The binder covers a surface of a DUF4433 domain-containing protein from Bacillales that combines an exposed strand, a neighbouring aromatic patch and a helix bearing hydrophobic and charged side chains. All structures and binding effects here are computed, not measured.

Target sequence: MLYHFSEDPSITRFVPRLHPSHPDQPPMIWAVDADHSPLYFFPRDCPRIAFWPGDTTSDEDRARYRQETAARMVIAVESRWLERIQEARLYRYHFSAEPFHCFDQGAGYYTSYVTVTPLKVEPVDNLLQRLIDHQVELRVTPSLFPLRDSLLRSTLHFSMIRMRNAK

Starting minibinder, 89 residues: RAREIVERARRSGARHIYVLYDPGQERAAERLARRLRREARRQGLPRLQVPVVDLLADDAFGPGAINSTRFPPGSILVVIRTPSPADRR

The two are predicted to dock like this:
Amino acid sequence: MLYHFSEDPSITRFVPRLHPSHPDQPPMIWAVDADHSPLYFFPRDCPRIAFWPGDTTSDEDRARYRQETAARMVIAVESRWLERIQEARLYRYHFSAEPFHCFDQGAGYYTSYVTVTPLKVEPVDNLLQRLIDHQVELRVTPSLFPLRDSLLRSTLHFSMIRMRNAK
Amino acid sequence: RAREIVERARRSGARHIYVLYDPGQERAAERLARRLRREARRQGLPRLQVPVVDLLADDAFGPGAINSTRFPPGSILVVIRTPSPADRR
Repeated sequence: MLYHFSEDPSITRFVPRLHPSHPDQPPMIWAVDADHSPLYFFPRDCPRIAFWPGDTTSDEDRARYRQETAARMVIAVESRWLERIQEARLYRYHFSAEPFHCFDQGAGYYTSYVTVTPLKVEPVDNLLQRLIDHQVELRVTPSLFPLRDSLLRSTLHFSMIRMRNAK
Repeated sequence: RAREIVERARRSGARHIYVLYDPGQERAAERLARRLRREARRQGLPRLQVPVVDLLADDAFGPGAINSTRFPPGSILVVIRTPSPADRR
């Protein structure tokens, strides 16, 4: 089962679309696996950084991570987004994995080049509790840029989403 | 600066130095990349790759994300940031 999160409850079919930043790529549909779905427990435009120890993370960086947190994954957001996250209601679309191809296994991204009809759609709210249930630590910080720069110097795995909207 | 970064790559065995840039810094990133490539040849590392990457380019997949899997393990990452008052202290 793969997932797609949207603020729009009324999508009945997903049609492949060109990525505006990469118009030379074929049109595609995006989905995320269950383990990485917490990256999307946020309003669409919310800038966020997720990080975790991965199989290529050095012993030093892994030890430092474990000294600072017991969480499976840490997600940081900027302080100005906290209220919007608390109030947000999203819709989770469920897809059969069959038409999808793994694009980035480390980030859990999958793509389909054909139109997909969701098997199910359900409302998703109470996002902070859902993060807790997925063993995710939420960090609320005035700016994401110090964390970004630190992670870019590290061997931790990360996903940095909608950073155009970070200040 | 370029010499030190290339020496670090040589010592660690890195095959890539990624020069990542913030808005407005593309030309500065390209200049640094050219210097890094010249220095790599001078130090006997002509196969060292120095890609230049826009930090705000979404990857090909619409989520607007930059993921660590984009960078081969052991790559050196250098960031050319847009300066701010806090960043100049």

Substitutions are always in the binder, and each variant is made from the running best and compared with it.

## Variant 1

Problem: Is p.Leu55Lys + p.Ala65Val harmful or helpful?

Solution: Very harmful, the prediction suggests. Loop residue Leu55 grazes target Arg148 and Leu152, while strand residue Ala65 rests against target Tyr109 and Ile161. The variant cannot be placed reliably, and neither the added charge nor the added bulk can be singled out.

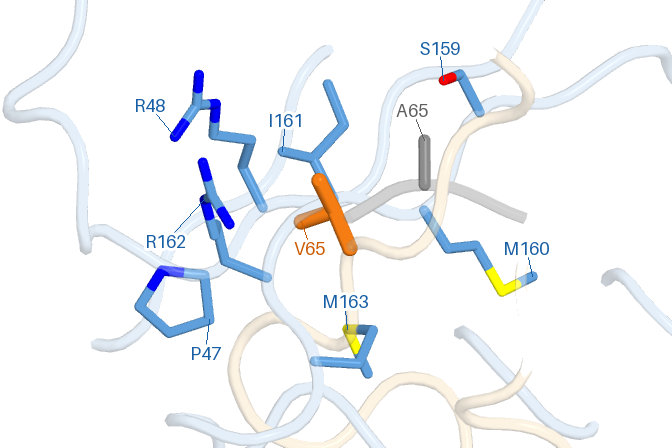
p.Ala65Val overlaid on the earlier pose, with the old side chain gray, the new one orange and target residues, including Met160 and Ile161, blue. The close-ups each come from a single predicted structure, whose polar contacts are dashed; the text follows the consensus of the predictions, so the two can differ.

## Variant 2

Problem: Is the p.Gly62Leu variant a poorer binder than the running best?

Solution: Yes, it is predicted to be poorer. Gly62 only brushes target His19 and Trp30. Leucine reaches target Tyr109, but binder Pro63 and Ala65 lose packing, suggesting that a bulky side chain disturbs this loop.

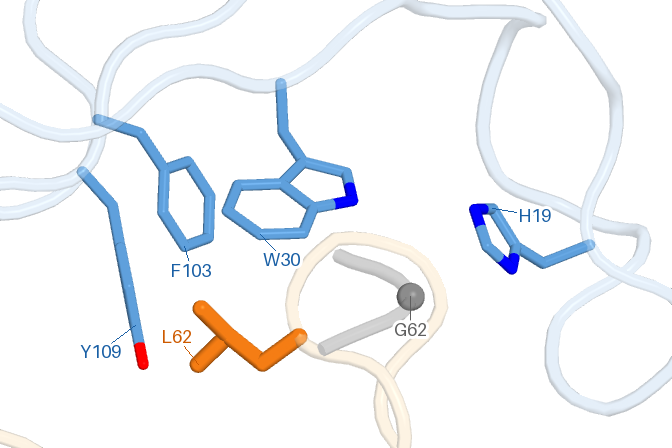
p.Gly62Leu with target His19, Trp30 and Tyr109.

## Variant 3

Problem: Compared with the running best, does p.Asn67Trp improve binding?

Solution: No, predicted binding declines. Strand residue Asn67 hydrogen-bonds to target Ser159. Tryptophan bonds to target Asp104 instead and reaches target Phe103, but binder Phe71 leaves target Phe158. Accommodating the large ring may cost more than it adds.

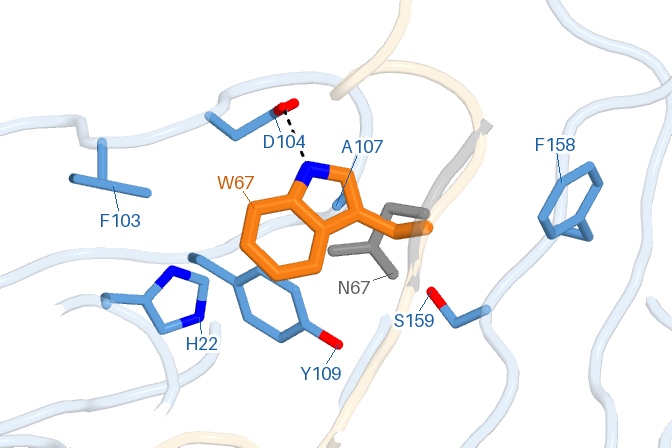
p.Asn67Trp with target Phe103, Asp104 and Ser159.

## Variant 4

Problem: Does p.Leu56Val + p.Ser68Glu harm or help?

Solution: It harms predicted binding greatly. In the binder's loops, Leu56 lies against target Met163 and Arg164, and Ser68 hydrogen-bonds to the backbone of target Phe158. No dependable pose emerges. Valine may be too short or glutamate too large, but their effects are inseparable.

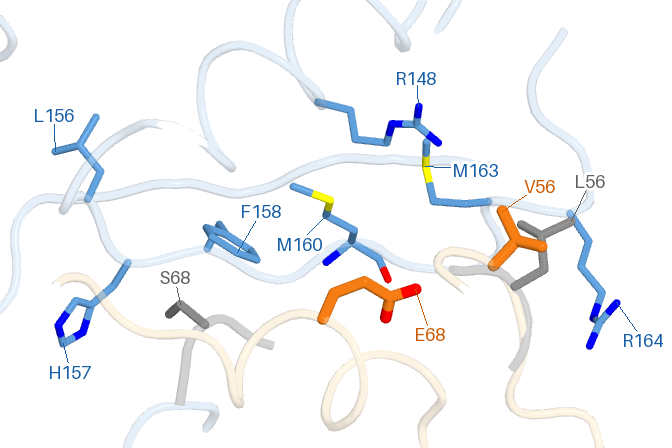
p.Leu56Val + p.Ser68Glu overlaid on the earlier pose, with target Phe158, Met163 and Arg164.

## Variant 5

Problem: Is p.Leu20Tyr a poorer binder than the running best?

Solution: Yes, far poorer in the model. Leu20, in the first strand, makes hydrophobic contact with target Leu152. Tyrosine leaves the binder's placement uncertain, perhaps because its ring does not fit the space.

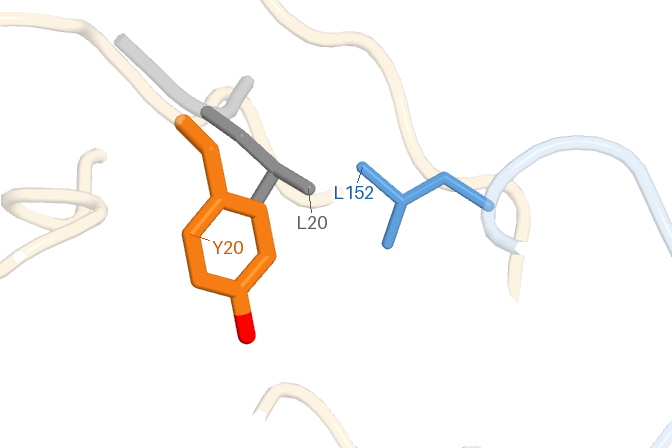
p.Leu20Tyr overlaid on the earlier pose, with target Leu152.

## Variant 6

Problem: Does p.Asn67Gln improve on the running best?

Solution: No, computed binding falls sharply. The longer amide keeps the hydrogen bond to target Ser159 and adds one to target Tyr109. However, binder Leu56, Pro63 and Ala65 lose contacts, so the extra reach may shift the surrounding interface.

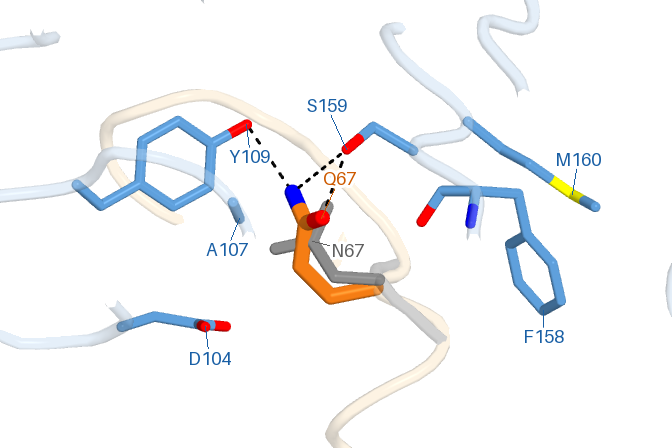
p.Asn67Gln with target Ala107, Tyr109 and Ser159.

## Variant 7

Problem: Is p.Asp58Glu + p.Ala60Leu harmful or helpful?

Solution: Helpful, according to the prediction, and both loop substitutions are carried forward. Asp58 hydrogen-bonds to target His22 through its backbone, whereas Glu58 uses its side chain. Position 60 trades alanine's contact with target His22 for leucine's with target Arg164, although binder Leu56 loses some contacts. Longer side chains may bridge to the target better here, but neither earns the credit alone.

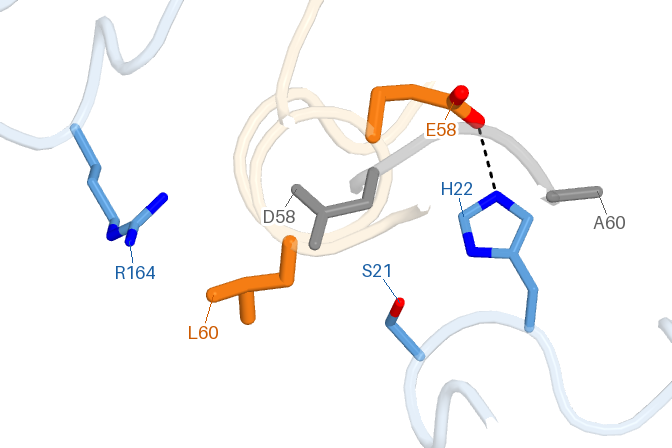
p.Asp58Glu + p.Ala60Leu with target Ser21, His22 and Arg164, the old binder overlaid on the new pose.

## Variant 8

Problem: Is the p.Pro63Asn variant a poorer binder than the running best?

Solution: No, it is predicted to bind better and becomes the running best. Pro63 sits against target Trp30 and Tyr109, whereas Asn63 forms a backbone-to-backbone hydrogen bond with target Arg162. Binder Leu60 gains packing against target His22 and Gln25, though binder Glu58 loses its side-chain bond. Removing proline's ring frees the backbone and supplies an NH, which may let the loop settle better.

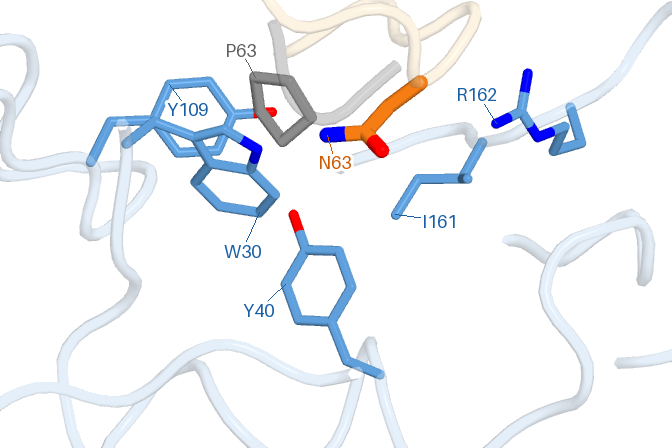
p.Pro63Asn with target Trp30, Tyr109 and Arg162.

## Variant 9

Problem: Compared with the running best, does p.Asn67Arg + p.Thr69Asn improve binding?

Solution: No, modelled binding declines steeply. Arg67 lacks asparagine's hydrogen bond to target Ser159. In the adjoining loop, Asn69 still bonds to target Asp104 but loses threonine's packing against target Asp104 and Gly106. Either loss could matter.

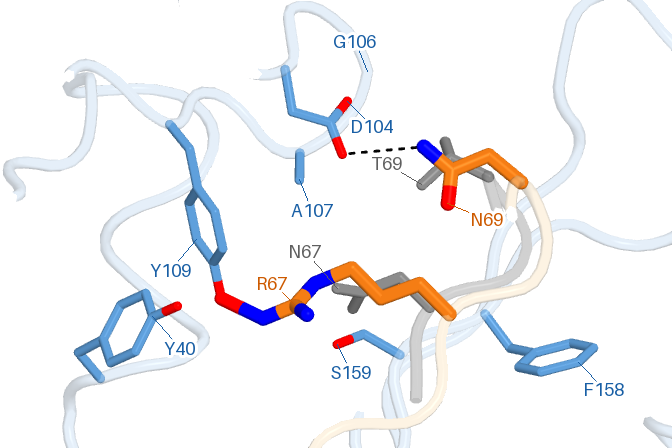
p.Asn67Arg + p.Thr69Asn with target Asp104, Gly106 and Ser159.

## Variant 10

Problem: Does p.Phe61Ile + p.Val79Tyr harm or help?

Solution: It is expected to harm binding severely. Loop residue Phe61 nestles among target Met28, Trp30, Phe103, Tyr109 and Thr111, while strand residue Val79 meets target Leu152. The variant has no trustworthy pose. Lost aromatic packing and crowding by tyrosine are both plausible causes.

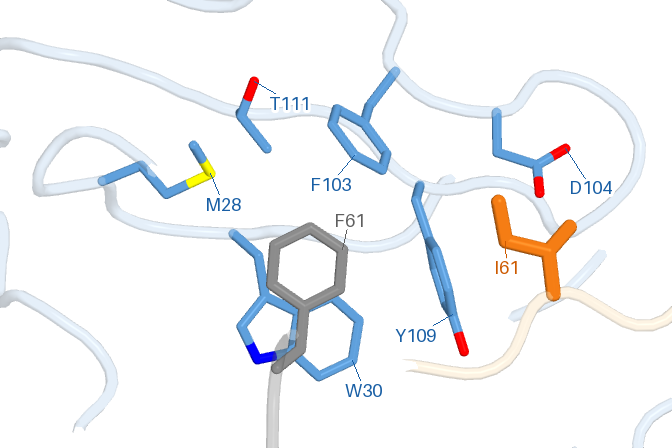
p.Phe61Ile overlaid on the earlier pose, with target Trp30, Phe103 and Tyr109.

## Variant 11

Problem: Is p.Asp59Glu a poorer binder than the running best?

Solution: Yes, much poorer by prediction. Asp59 only skims target His19, His22 and Tyr109. Glutamate gains a salt bridge with target Arg164, but binder Leu20 and Leu60 lose packing. The new charge pair may pull the loop out of place.

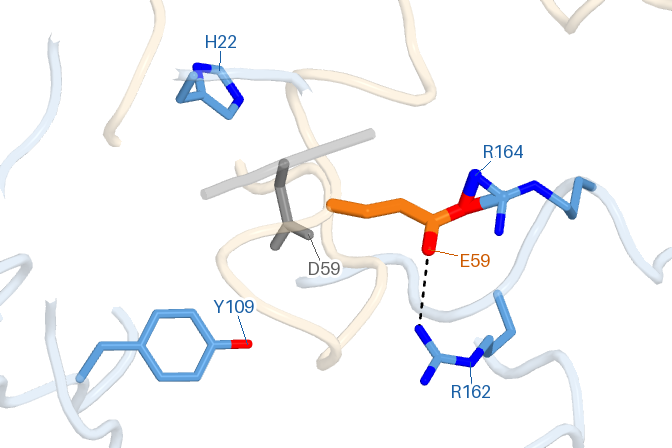
p.Asp59Glu with target His22, Tyr109 and Arg164.

## Variant 12

Problem: Does p.Phe71Tyr improve on the running best?

Solution: No, predicted binding drops substantially. Loop residue Phe71 leans on target Phe158, whereas tyrosine makes no lasting target contact. Its polar hydroxyl may be hard to accommodate in this nonpolar pairing.

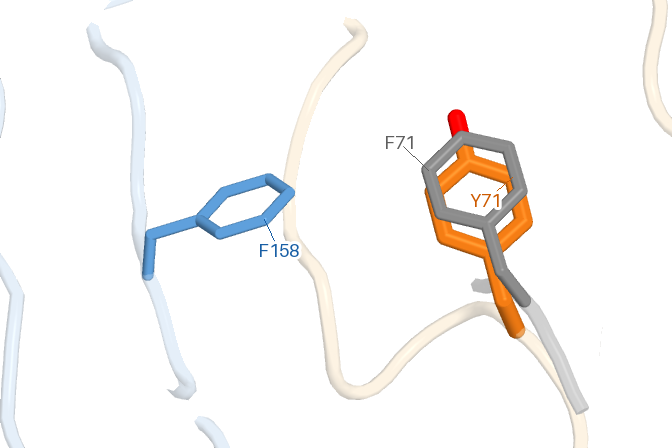
p.Phe71Tyr with target Phe158.

## Variant 13

Problem: Is p.Leu77Val harmful or helpful?

Solution: Very harmful, as modelled. Both side chains touch target Leu152 from the binder's fourth strand. Valine is shorter, but the contacts do not explain the decline.

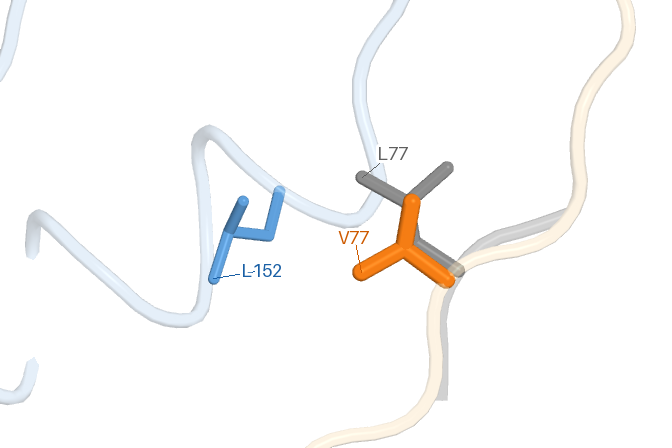
p.Leu77Val with target Leu152.

## Variant 14

Problem: Is p.Glu58Pro + p.Asn67Arg a poorer binder than the running best?

Solution: Yes, it is computed to be far poorer. Position 58 keeps its backbone bond to target His22 while its packing moves from target His19 to Ser21. Arg67 gains a salt bridge with target Asp104 but forfeits hydrogen bonds to target Tyr109 and Ser159. That trade may be unfavorable, though proline could also contribute.

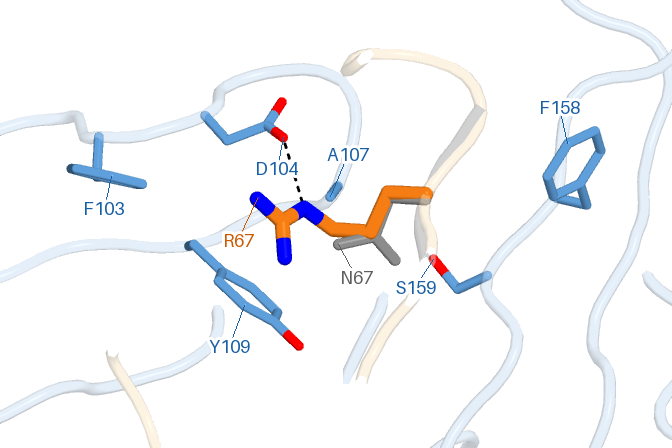
p.Asn67Arg with target Asp104, Tyr109 and Ser159.

## Variant 15

Problem: Compared with the running best, does p.Leu20Phe + p.Leu56Tyr improve binding?

Solution: No, expected binding is much weaker. Unlike leucine, Phe20 scarcely meets target Leu152. Tyr56 stays against target Met163 and Arg164 but loses the backbone bond to the latter. A poor fit for rings at position 20 would agree with variant 5, although either substitution could be responsible.

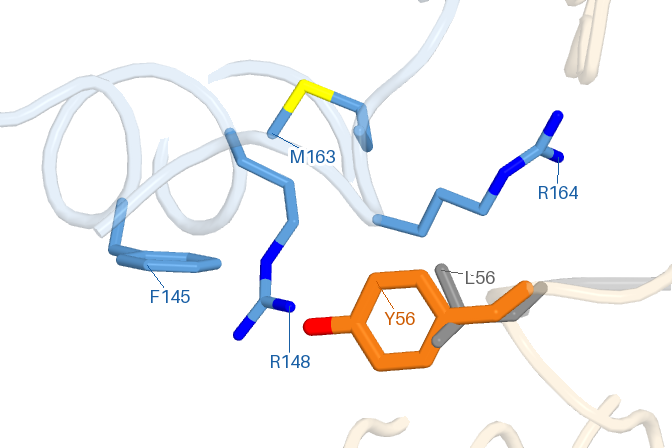
p.Leu56Tyr with target Arg148, Met163 and Arg164.

## Variant 16

Problem: Does p.Asp22Leu harm or help?

Solution: It does great harm to computed binding. Loop residue Asp22 forms a salt bridge with target Arg148, while uncharged leucine finds no stable target partner. Contacts also shift elsewhere, but the missing charge pair is a likely cause.

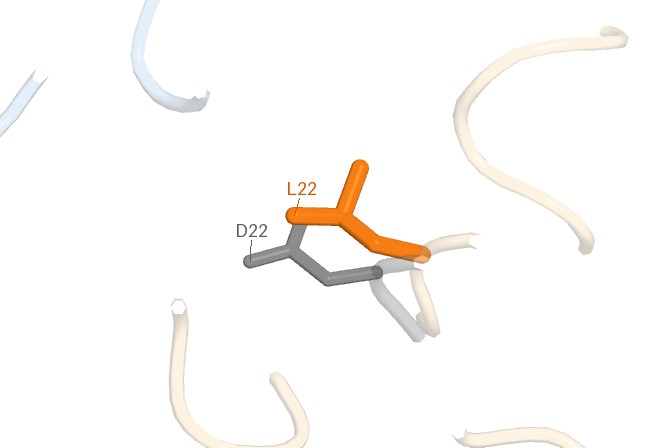
p.Asp22Leu, with the old binder overlaid on the new pose and no target residue near enough to draw.

## Variant 17

Problem: Is p.Pro73Ala + p.Leu77Arg a poorer binder than the running best?

Solution: No, it is predicted to be about equivalent, and the running best stays. Ala73 preserves proline's loop contact with target Thr56. Arg77 still touches target Leu152, reaches target Phe158 and hydrogen-bonds to the target backbone at Leu152 and Ser154. Its long hydrocarbon stem may stand in for leucine in a way valine cannot.

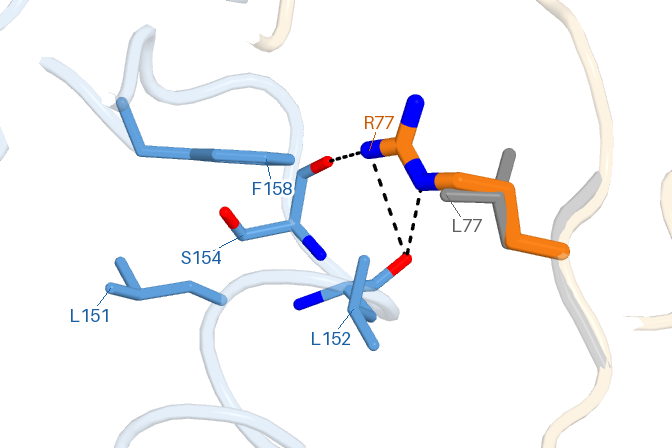
p.Leu77Arg with target Leu152, Ser154 and Phe158.

## What the predictions favor

The overall best design carries p.Asp58Glu + p.Ala60Leu + p.Pro63Asn. It is predicted to bind far better than the start, with a confidently modelled interface.

Final sequence: RAREIVERARRSGARHIYVLYDPGQERAAERLARRLRREARRQGLPRLQVPVVDLLAEDLFGNGAINSTRFPPGSILVVIRTPSPADRR

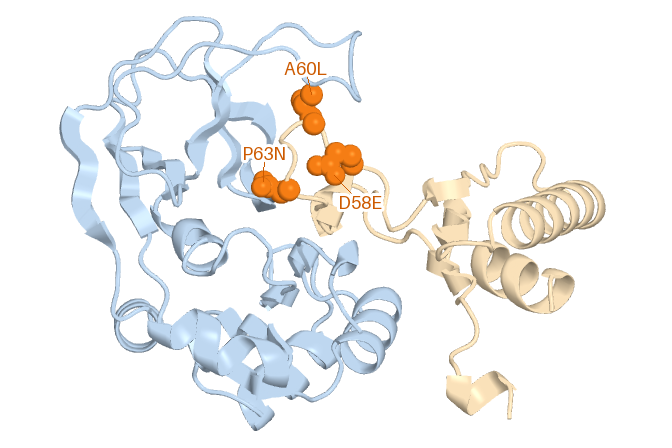
The final complex, with the target pale blue, the binder pale orange and side chains that differ from the start as orange spheres.

The predictions favor a binder whose backbone at positions 63, 64, 66 and 68 pairs with target Arg162, Met160 and Phe158. Asparagine is preferred to proline at 63, and to glutamine or tryptophan at 67. In the preceding loop, Glu58 and Leu60 help as a pair, while aromatic Phe61 covers the patch around target Trp30 and hydrophobic Leu56 meets target Met163. Binder Phe71 supplies a nonpolar ring for target Phe158.

Against the helix, the models favor aliphatic side chains at binder positions 20, 77 and 79 around target Leu152, although arginine is tolerated at 77 alongside Ala73. Nearby, binder Asp22 and Arg81 complement the charges of target Arg148 and Asp149.

The predictions argue against rings at binder position 20, removing the charge at 22, lengthening Asp59, adding bulk at 62, adding a hydroxyl at 71 and shortening Leu77. A new salt bridge or hydrogen bond is no assurance of better predicted binding when existing packing is lost along the way.